The target was tubulin-specific chaperone A from Mesangiospermae.

Target sequence: MATLRNLKIKTSTCKRIVKELRSYEKEVEKEAAKTANMKENGADPYDLKQQENVLAESRMMVPDCHKRLETALADLKATLVL

Starting antibody Fv, with heavy and light chains each numbered sequentially: VH: QVQLQESGPGLVKPSETLSLTCTVSGFSVSDYNLHWVRQAPGKGLEWLGVIDDEGETEYNTPFTSRLTISVDTSKNQFSLKLSSVTAADTAVYYCARTDIVAFAHWGQGTLVTVSS VL: EIVLTQSPDFQSVTPKEKVTITCRASQSVHRRLHWYQQKPDQSPKLLIKHAKVLESGIPSRFSGSGSGTDFTLTINSLEAEDAATYYCQQALARPLTFGQGTKLEIK

Predicted starting complex, target first:
Amino acid sequence: MATLRNLKIKTSTCKRIVKELRSYEKEVEKEAAKTANMKENGADPYDLKQQENVLAESRMMVPDCHKRLETALADLKATLVL
Amino acid sequence: QVQLQESGPGLVKPSETLSLTCTVSGFSVSDYNLHWVRQAPGKGLEWLGVIDDEGETEYNTPFTSRLTISVDTSKNQFSLKLSSVTAADTAVYYCARTDIVAFAHWGQGTLVTVSS
Amino acid sequence: EIVLTQSPDFQSVTPKEKVTITCRASQSVHRRLHWYQQKPDQSPKLLIKHAKVLESGIPSRFSGSGSGTDFTLTINSLEAEDAATYYCQQALARPLTFGQGTKLEIK
């Protein structure tokens, strides 16, 4: 049925976003540790700034995933009301 | 070292089933999303489908009726079966692993030719 | 399905020049866009993830920019080894899709 198929797709979308969120959180941990290590070891200022930009971009993916999840959950909830 | 390697027949007859295996090392097939991607000669990249760390699959729309992706945890392998092949299925087939959603690790690719 | 359109399809370039390749998505992919390099008879190689994050081991002459629908890959000082085909790929929605590719050749 089209409605059951739509529910299945939207549920899978939510599950996928949750997995992505966990993966980005792990990426942030990794990049933060790398940045801290570079600071502790006196890395070149240019290289450190580039790494700090990488970390900042990784950190932005977490709230972005939260926003995507909120939207996907609202869409799933709207489908369930039918 | 993360490595993926495709294996299987290089020649398949029309209407038969194309069957490939990807053998991996440096990680467990049960811990990652594992994909098949193909490239027809002189053409671009086409995503075929994925099997995730929970064993769930998703296939690109044109392939939903013909494609099966599966995993063999004991052999640390995952596989592709594409039924009812035609000449349009002639391509280099890649297995690949995503870190998050980017394809950071690819096999070397294997050419499969569909011909009488 | 999200269609990615690259420009140009082909470009003949001189070493040491700056090269810009664009990728336009048919709908927003936010920052879930990745760039790959593929040399003849080789597997694709990840260059840039999440539009802007340079993959480990990739030379700093490569950079990426953009968000939403319009993305750019830049090679600031082209080297001969950069002759290859470049693909963008979106990872927001399934099916995962690639751009049609941009082939760079050395003059």

All structures and binding effects were predicted by computation rather than measured.

## Round 1: light position 30

Light His30→Tyr gave no appreciable change in predicted binding. In CDR-L1, histidine had only grazed target Asp64, whereas tyrosine hydrogen-bonded to it and lay against target Met61. However, the pose shifted, and heavy Asp53 and Ile100 lost contacts, which may have offset the gain. The starting design was retained.

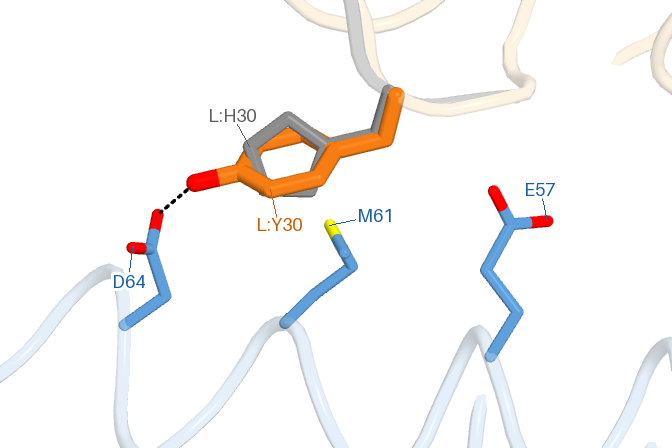
Light His30→Tyr, with the old binder laid onto the new pose, the old side chain gray, the new one orange, and target Glu57, Met61 and Asp64 blue. In every panel, a dashed line is a polar contact in that particular model; the text goes by what most predictions agree on, which may be fewer bonds.

## Round 2: light position 32

Put simply, light Arg32→Phe was predicted to make the antibody bind far more tightly. This CDR-L1 arginine had formed a salt bridge with target Asp64, but sat beside the like charge of target Arg68. Phenylalanine kept the packing against target Met61 and Arg68 and extended it to Tyr24 and Cys65. Relief of repulsion and a better nonpolar fit probably outweighed the lost salt bridge. Phe32 was carried forward.

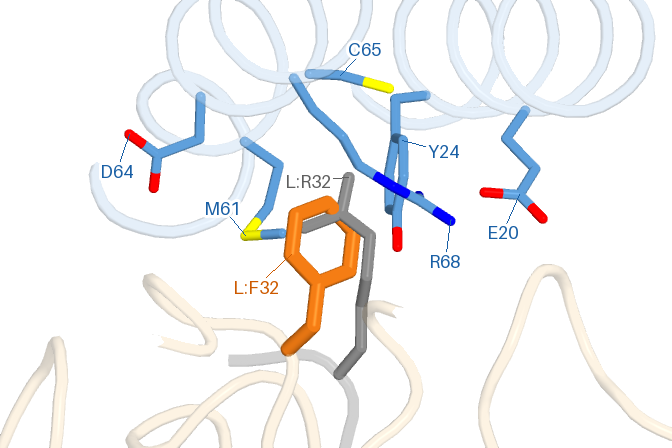
Light Arg32→Phe among target Glu20, Tyr24, Met61, Asp64, Cys65 and Arg68.

## Round 3: light position 94

The antibody with light Arg94→Asp was a weaker predicted binder than the best design so far. In CDR-L3, arginine had rested against target Arg16 despite their shared charge, and aspartate formed a salt bridge there instead. These apparently improved contacts did not explain the result. Arg94 stayed.

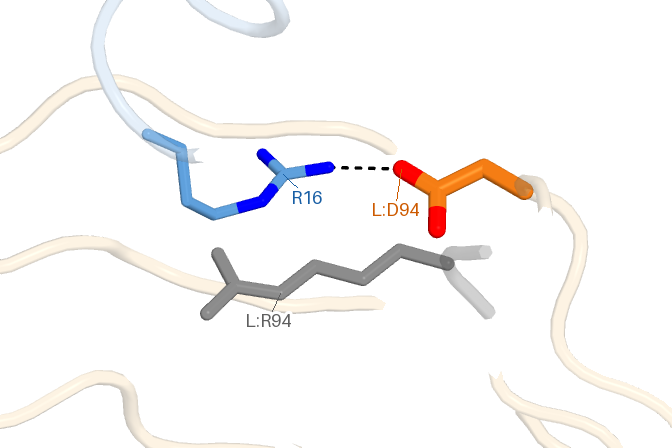
Light Arg94→Asp beside target Arg16.

## Round 4: heavy position 100

Heavy Ile100→Ala gave a worse binder in the predictions. The CDR-H3 isoleucine had covered Ser23 and Tyr24 on a target helix, while alanine reached only Tyr24. Light His50 also lost its hydrogen bond to that tyrosine. A lone methyl group probably buried too little surface, and Ile100 was kept.

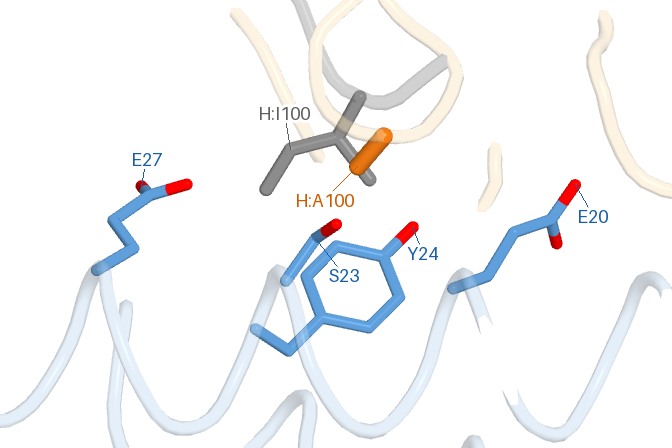
Heavy Ile100→Ala with target Glu20, Ser23, Tyr24 and Glu27.

## Round 5: heavy position 101

Heavy Val101→Ile loosened the antibody's predicted hold on the target. Valine in CDR-H3 had touched target Glu20, and isoleucine reached Tyr24 as well. The added contact did not account for the decline, although extra nonpolar bulk may have been unwelcome beside a carboxylate. The substitution was dropped.

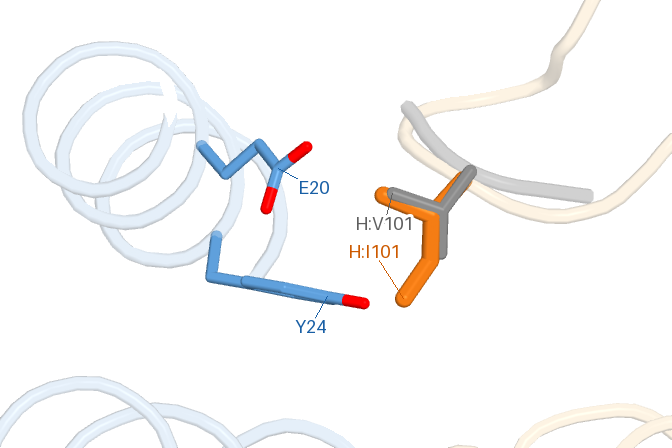
Heavy Val101→Ile near target Glu20 and Tyr24.

## Round 6: heavy position 100

With heavy Ile100→Val, computed binding was weaker than in the best design so far. Valine still met target Ser23 and Tyr24 and also touched Glu20, so no lost partner explained the outcome. Being a carbon smaller, it may have filled the space less completely. Isoleucine remained.

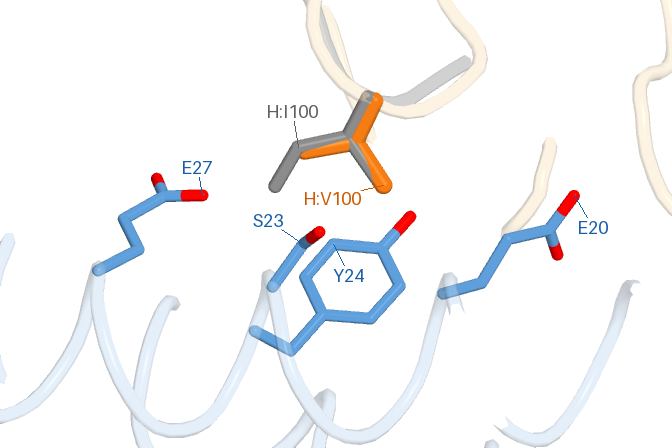
Heavy Ile100→Val with target Glu20, Ser23, Tyr24 and Glu27.

## Round 7: light position 50

Light His50→Arg produced a far worse predicted binder. The CDR-L2 histidine had nestled against target Tyr24 and Met61 and hydrogen-bonded to the tyrosine. Arginine kept the packing but exchanged that bond for a salt bridge with target Glu27, while light Phe32 lost contact with target Cys65. The site apparently suited a compact polar ring better than a long charged chain, and His50 was retained.

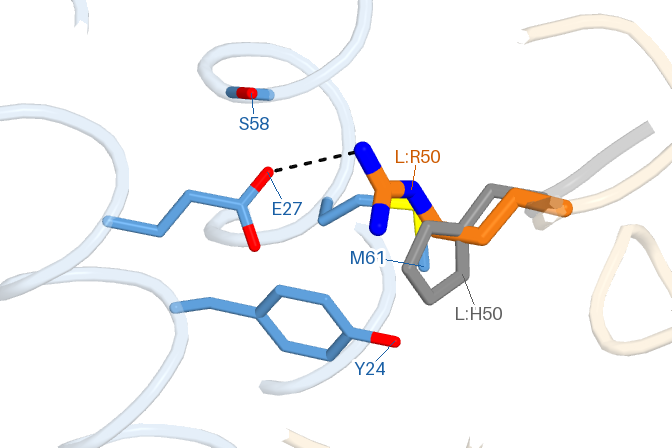
Light His50→Arg among target Tyr24, Glu27, Ser58 and Met61.

## Round 8: heavy position 101

In short, heavy Val101→Thr was predicted to make the antibody stick more tightly. Threonine preserved valine's contact with target Glu20 and added packing and a hydrogen bond to target Tyr24. Because it replaces a methyl with a hydroxyl, it probably met this polar surface without needing more room. Thr101 was carried forward.

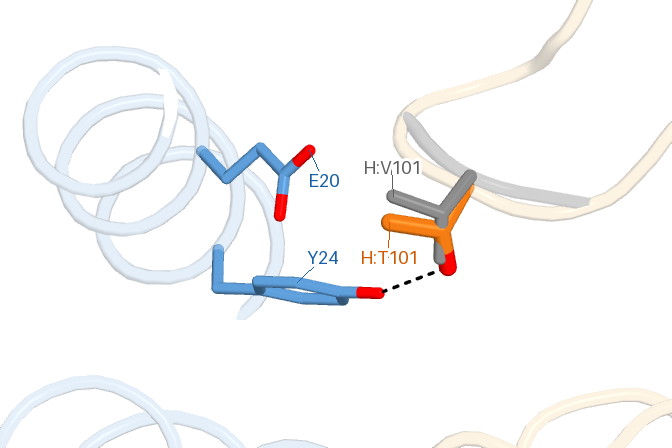
Heavy Val101→Thr near target Glu20 and Tyr24.

## Round 9: light position 31

The variant with light Arg31→His was modelled as a weaker binder than the best design so far. From CDR-L1, arginine had made salt bridges to target Glu57 and Asp64 while lying across Met60 and Met61. Histidine kept the methionine contacts and hydrogen-bonded to Asp64, but this shorter, mostly neutral residue probably could not make up for the lost charge pairing. Arg31 stayed.

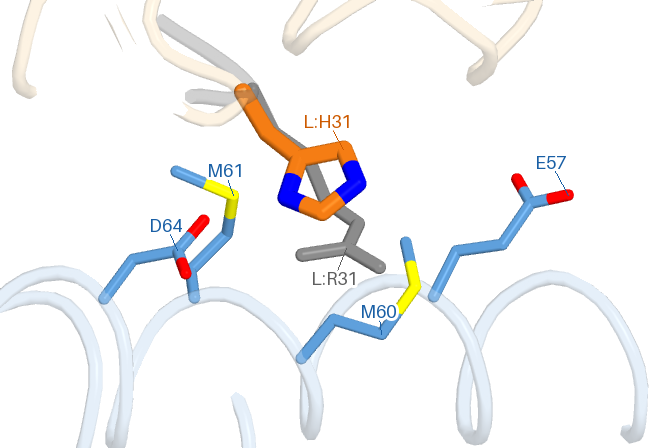
Light Arg31→His with target Glu57, Met60, Met61 and Asp64.

## Round 10: heavy position 101

Heavy Thr101→Glu yielded a much worse binder by prediction. Threonine's packing and its hydrogen bond to target Tyr24 disappeared, and the new carboxylate lay near that of target Glu20. Repulsion probably compounded the loss of fit. Thr101 was kept.

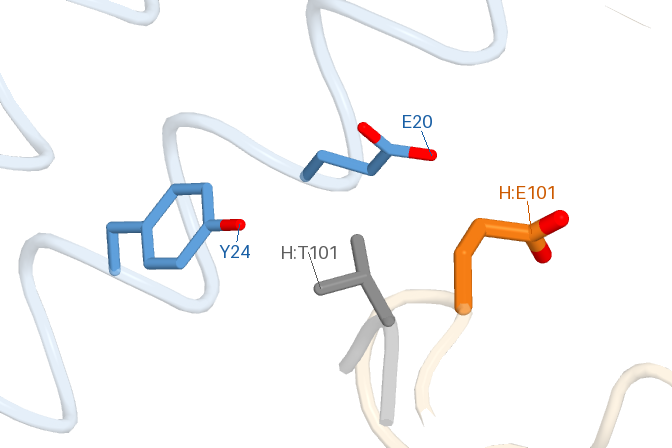
Heavy Thr101→Glu near target Glu20 and Tyr24.

## Round 11: light position 92

Light Leu92→Tyr tightened the antibody's predicted grip. Both residues at this CDR-L3 position leaned against target Arg68 and made a backbone hydrogen bond with it. New backbone hydrogen bonds appeared nearby, linking light Ala91 to target Arg68 and light Arg31 to target Asp64. The ring may have settled these loops, and aromatic faces generally pair well with arginine. Tyr92 was adopted.

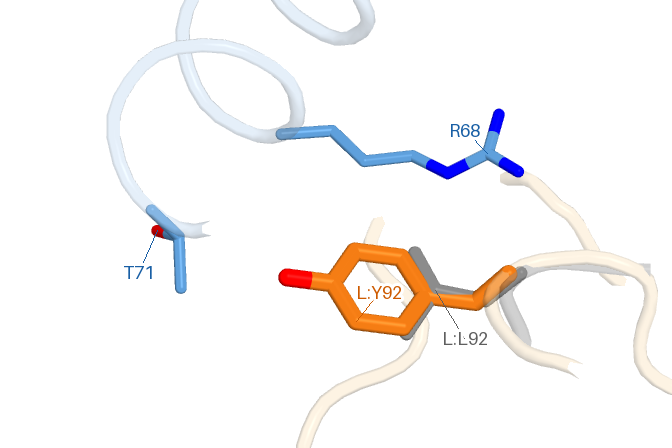
Light Leu92→Tyr beside target Arg68 and Thr71.

## Round 12: light position 30

The antibody with light His30→Leu was a stronger predicted binder than the best design so far. Histidine by now lay against target Asp64 and Lys67, and leucine did the same, while light Arg31 gained packing against Asp64. Leucine may have fitted the hydrocarbon part of the lysine better than a polar ring, though the similar contacts left this uncertain. Leu30 was carried forward.

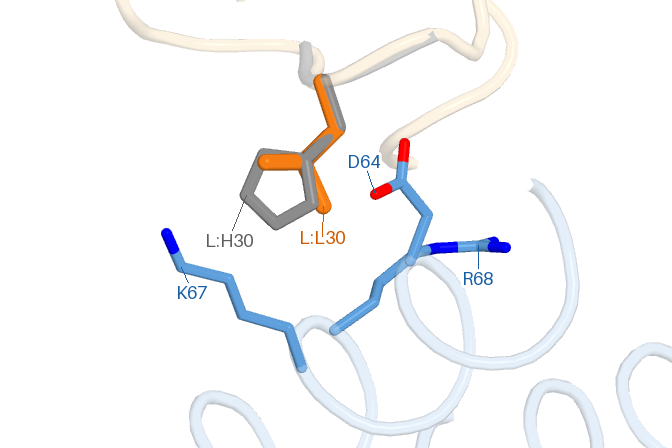
Light His30→Leu with target Asp64, Lys67 and Arg68.

## Round 13: light position 32

Light Phe32→Arg gave a far worse computed binder. Phenylalanine had touched target Tyr24, Met61, Asp64, Cys65 and Arg68. Of these, arginine kept only Met61, and it formed a salt bridge with target Glu27 in a different pose. Together with round 2, this suggested that the ring anchored the interface. Phe32 remained.

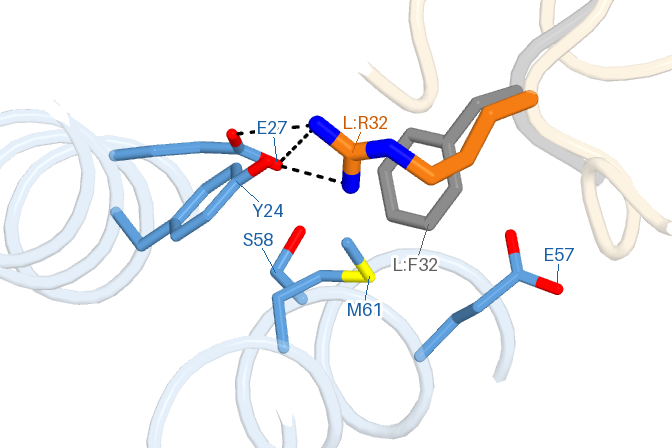
Light Phe32→Arg, with the old binder laid onto the new pose, near target Tyr24, Glu27, Glu57, Ser58 and Met61.

## Round 14: heavy position 100

Put simply, heavy Ile100→Leu was predicted to leave the antibody binding about as before. Leucine kept isoleucine's contacts with target Ser23, Tyr24 and Glu27, lost that with Glu20, and added a backbone hydrogen bond to Tyr24. Considered alongside alanine and valine, it suggested that size mattered more than branching here. Ile100 was retained.

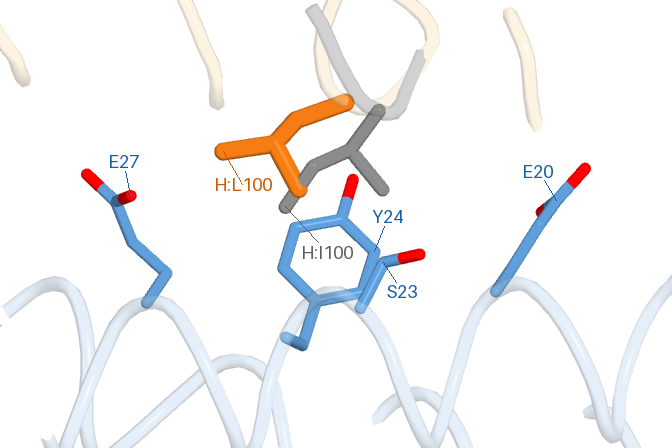
Heavy Ile100→Leu with target Glu20, Ser23, Tyr24 and Glu27.

## Round 15: light position 94

With light Arg94→Tyr, predicted binding was comparable to that of the best design so far. Tyrosine rested against target Arg16 as arginine had, but without the like charge. That repulsion had perhaps cost little, and the substitution was not adopted.

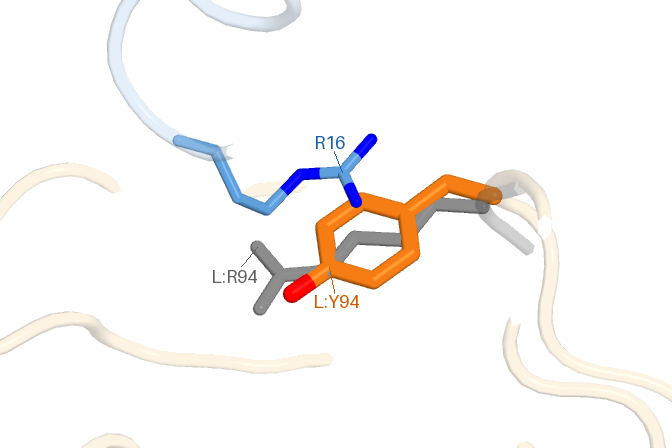
Light Arg94→Tyr beside target Arg16.

## Round 16: light position 94

Light Arg94→His brought essentially no change in predicted binding. Histidine also preserved the contact with target Arg16 while removing the close pairing of positive charges. Since neither neutralizing nor reversing the charge had helped, repulsion here was probably not limiting. Arg94 stayed.

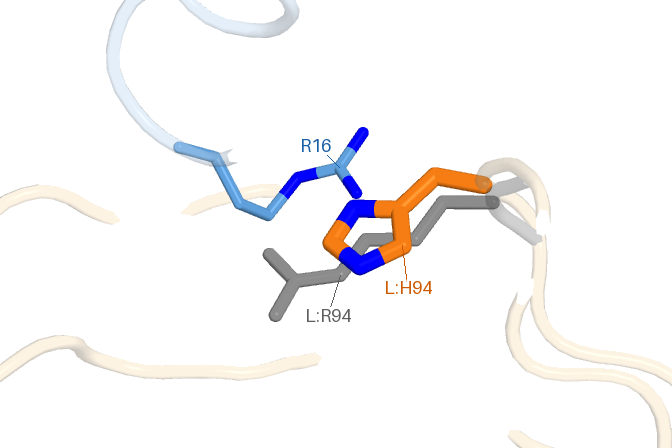
Light Arg94→His beside target Arg16.

## The resulting design

The best design overall combined heavy Val101→Thr with light His30→Leu, Arg32→Phe and Leu92→Tyr. It was predicted to bind far better than the starting antibody, and its interface was modelled with confidence.

Final sequence: VH: QVQLQESGPGLVKPSETLSLTCTVSGFSVSDYNLHWVRQAPGKGLEWLGVIDDEGETEYNTPFTSRLTISVDTSKNQFSLKLSSVTAADTAVYYCARTDITAFAHWGQGTLVTVSS VL: EIVLTQSPDFQSVTPKEKVTITCRASQSVLRFLHWYQQKPDQSPKLLIKHAKVLESGIPSRFSGSGSGTDFTLTINSLEAEDAATYYCQQAYARPLTFGQGTKLEIK

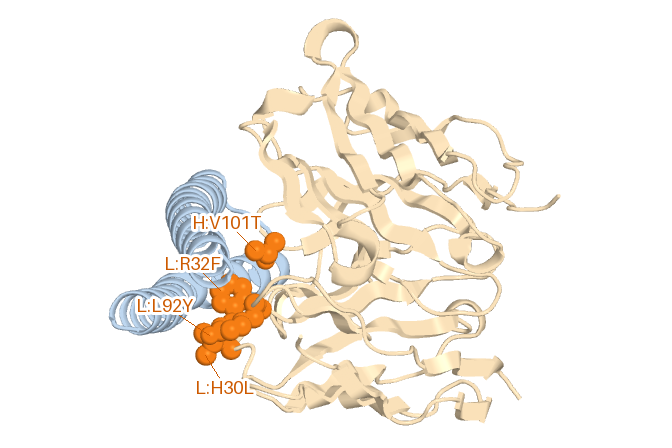
The final complex, with the target pale blue, the antibody pale orange and the side chains that differ from the start as orange spheres.

The predictions favored an interface built around an aromatic ring at light position 32, set among target Tyr24, Met61, Cys65 and Arg68. They also favored compact hydrogen-bonding partners for target Tyr24, namely histidine at light 50 and threonine at heavy 101, with a nonpolar residue as large as isoleucine or leucine at heavy 100. Around this core, they preferred arginine at light 31 facing target Asp64, leucine at light 30 against target Lys67, and tyrosine at light 92 against target Arg68. Heavy Asp53 and Glu54 paired with target Lys19 but were never varied.

The substitutions most clearly to be avoided put charge into the core, as arginine at light 32 or 50 or glutamate at heavy 101. The predictions also disfavored smaller residues at heavy 100, isoleucine at heavy 101 and histidine at light 31. Light 94 accepted arginine, tyrosine or histidine but fared worse with aspartate, so a new salt bridge alone did not ensure better predicted binding.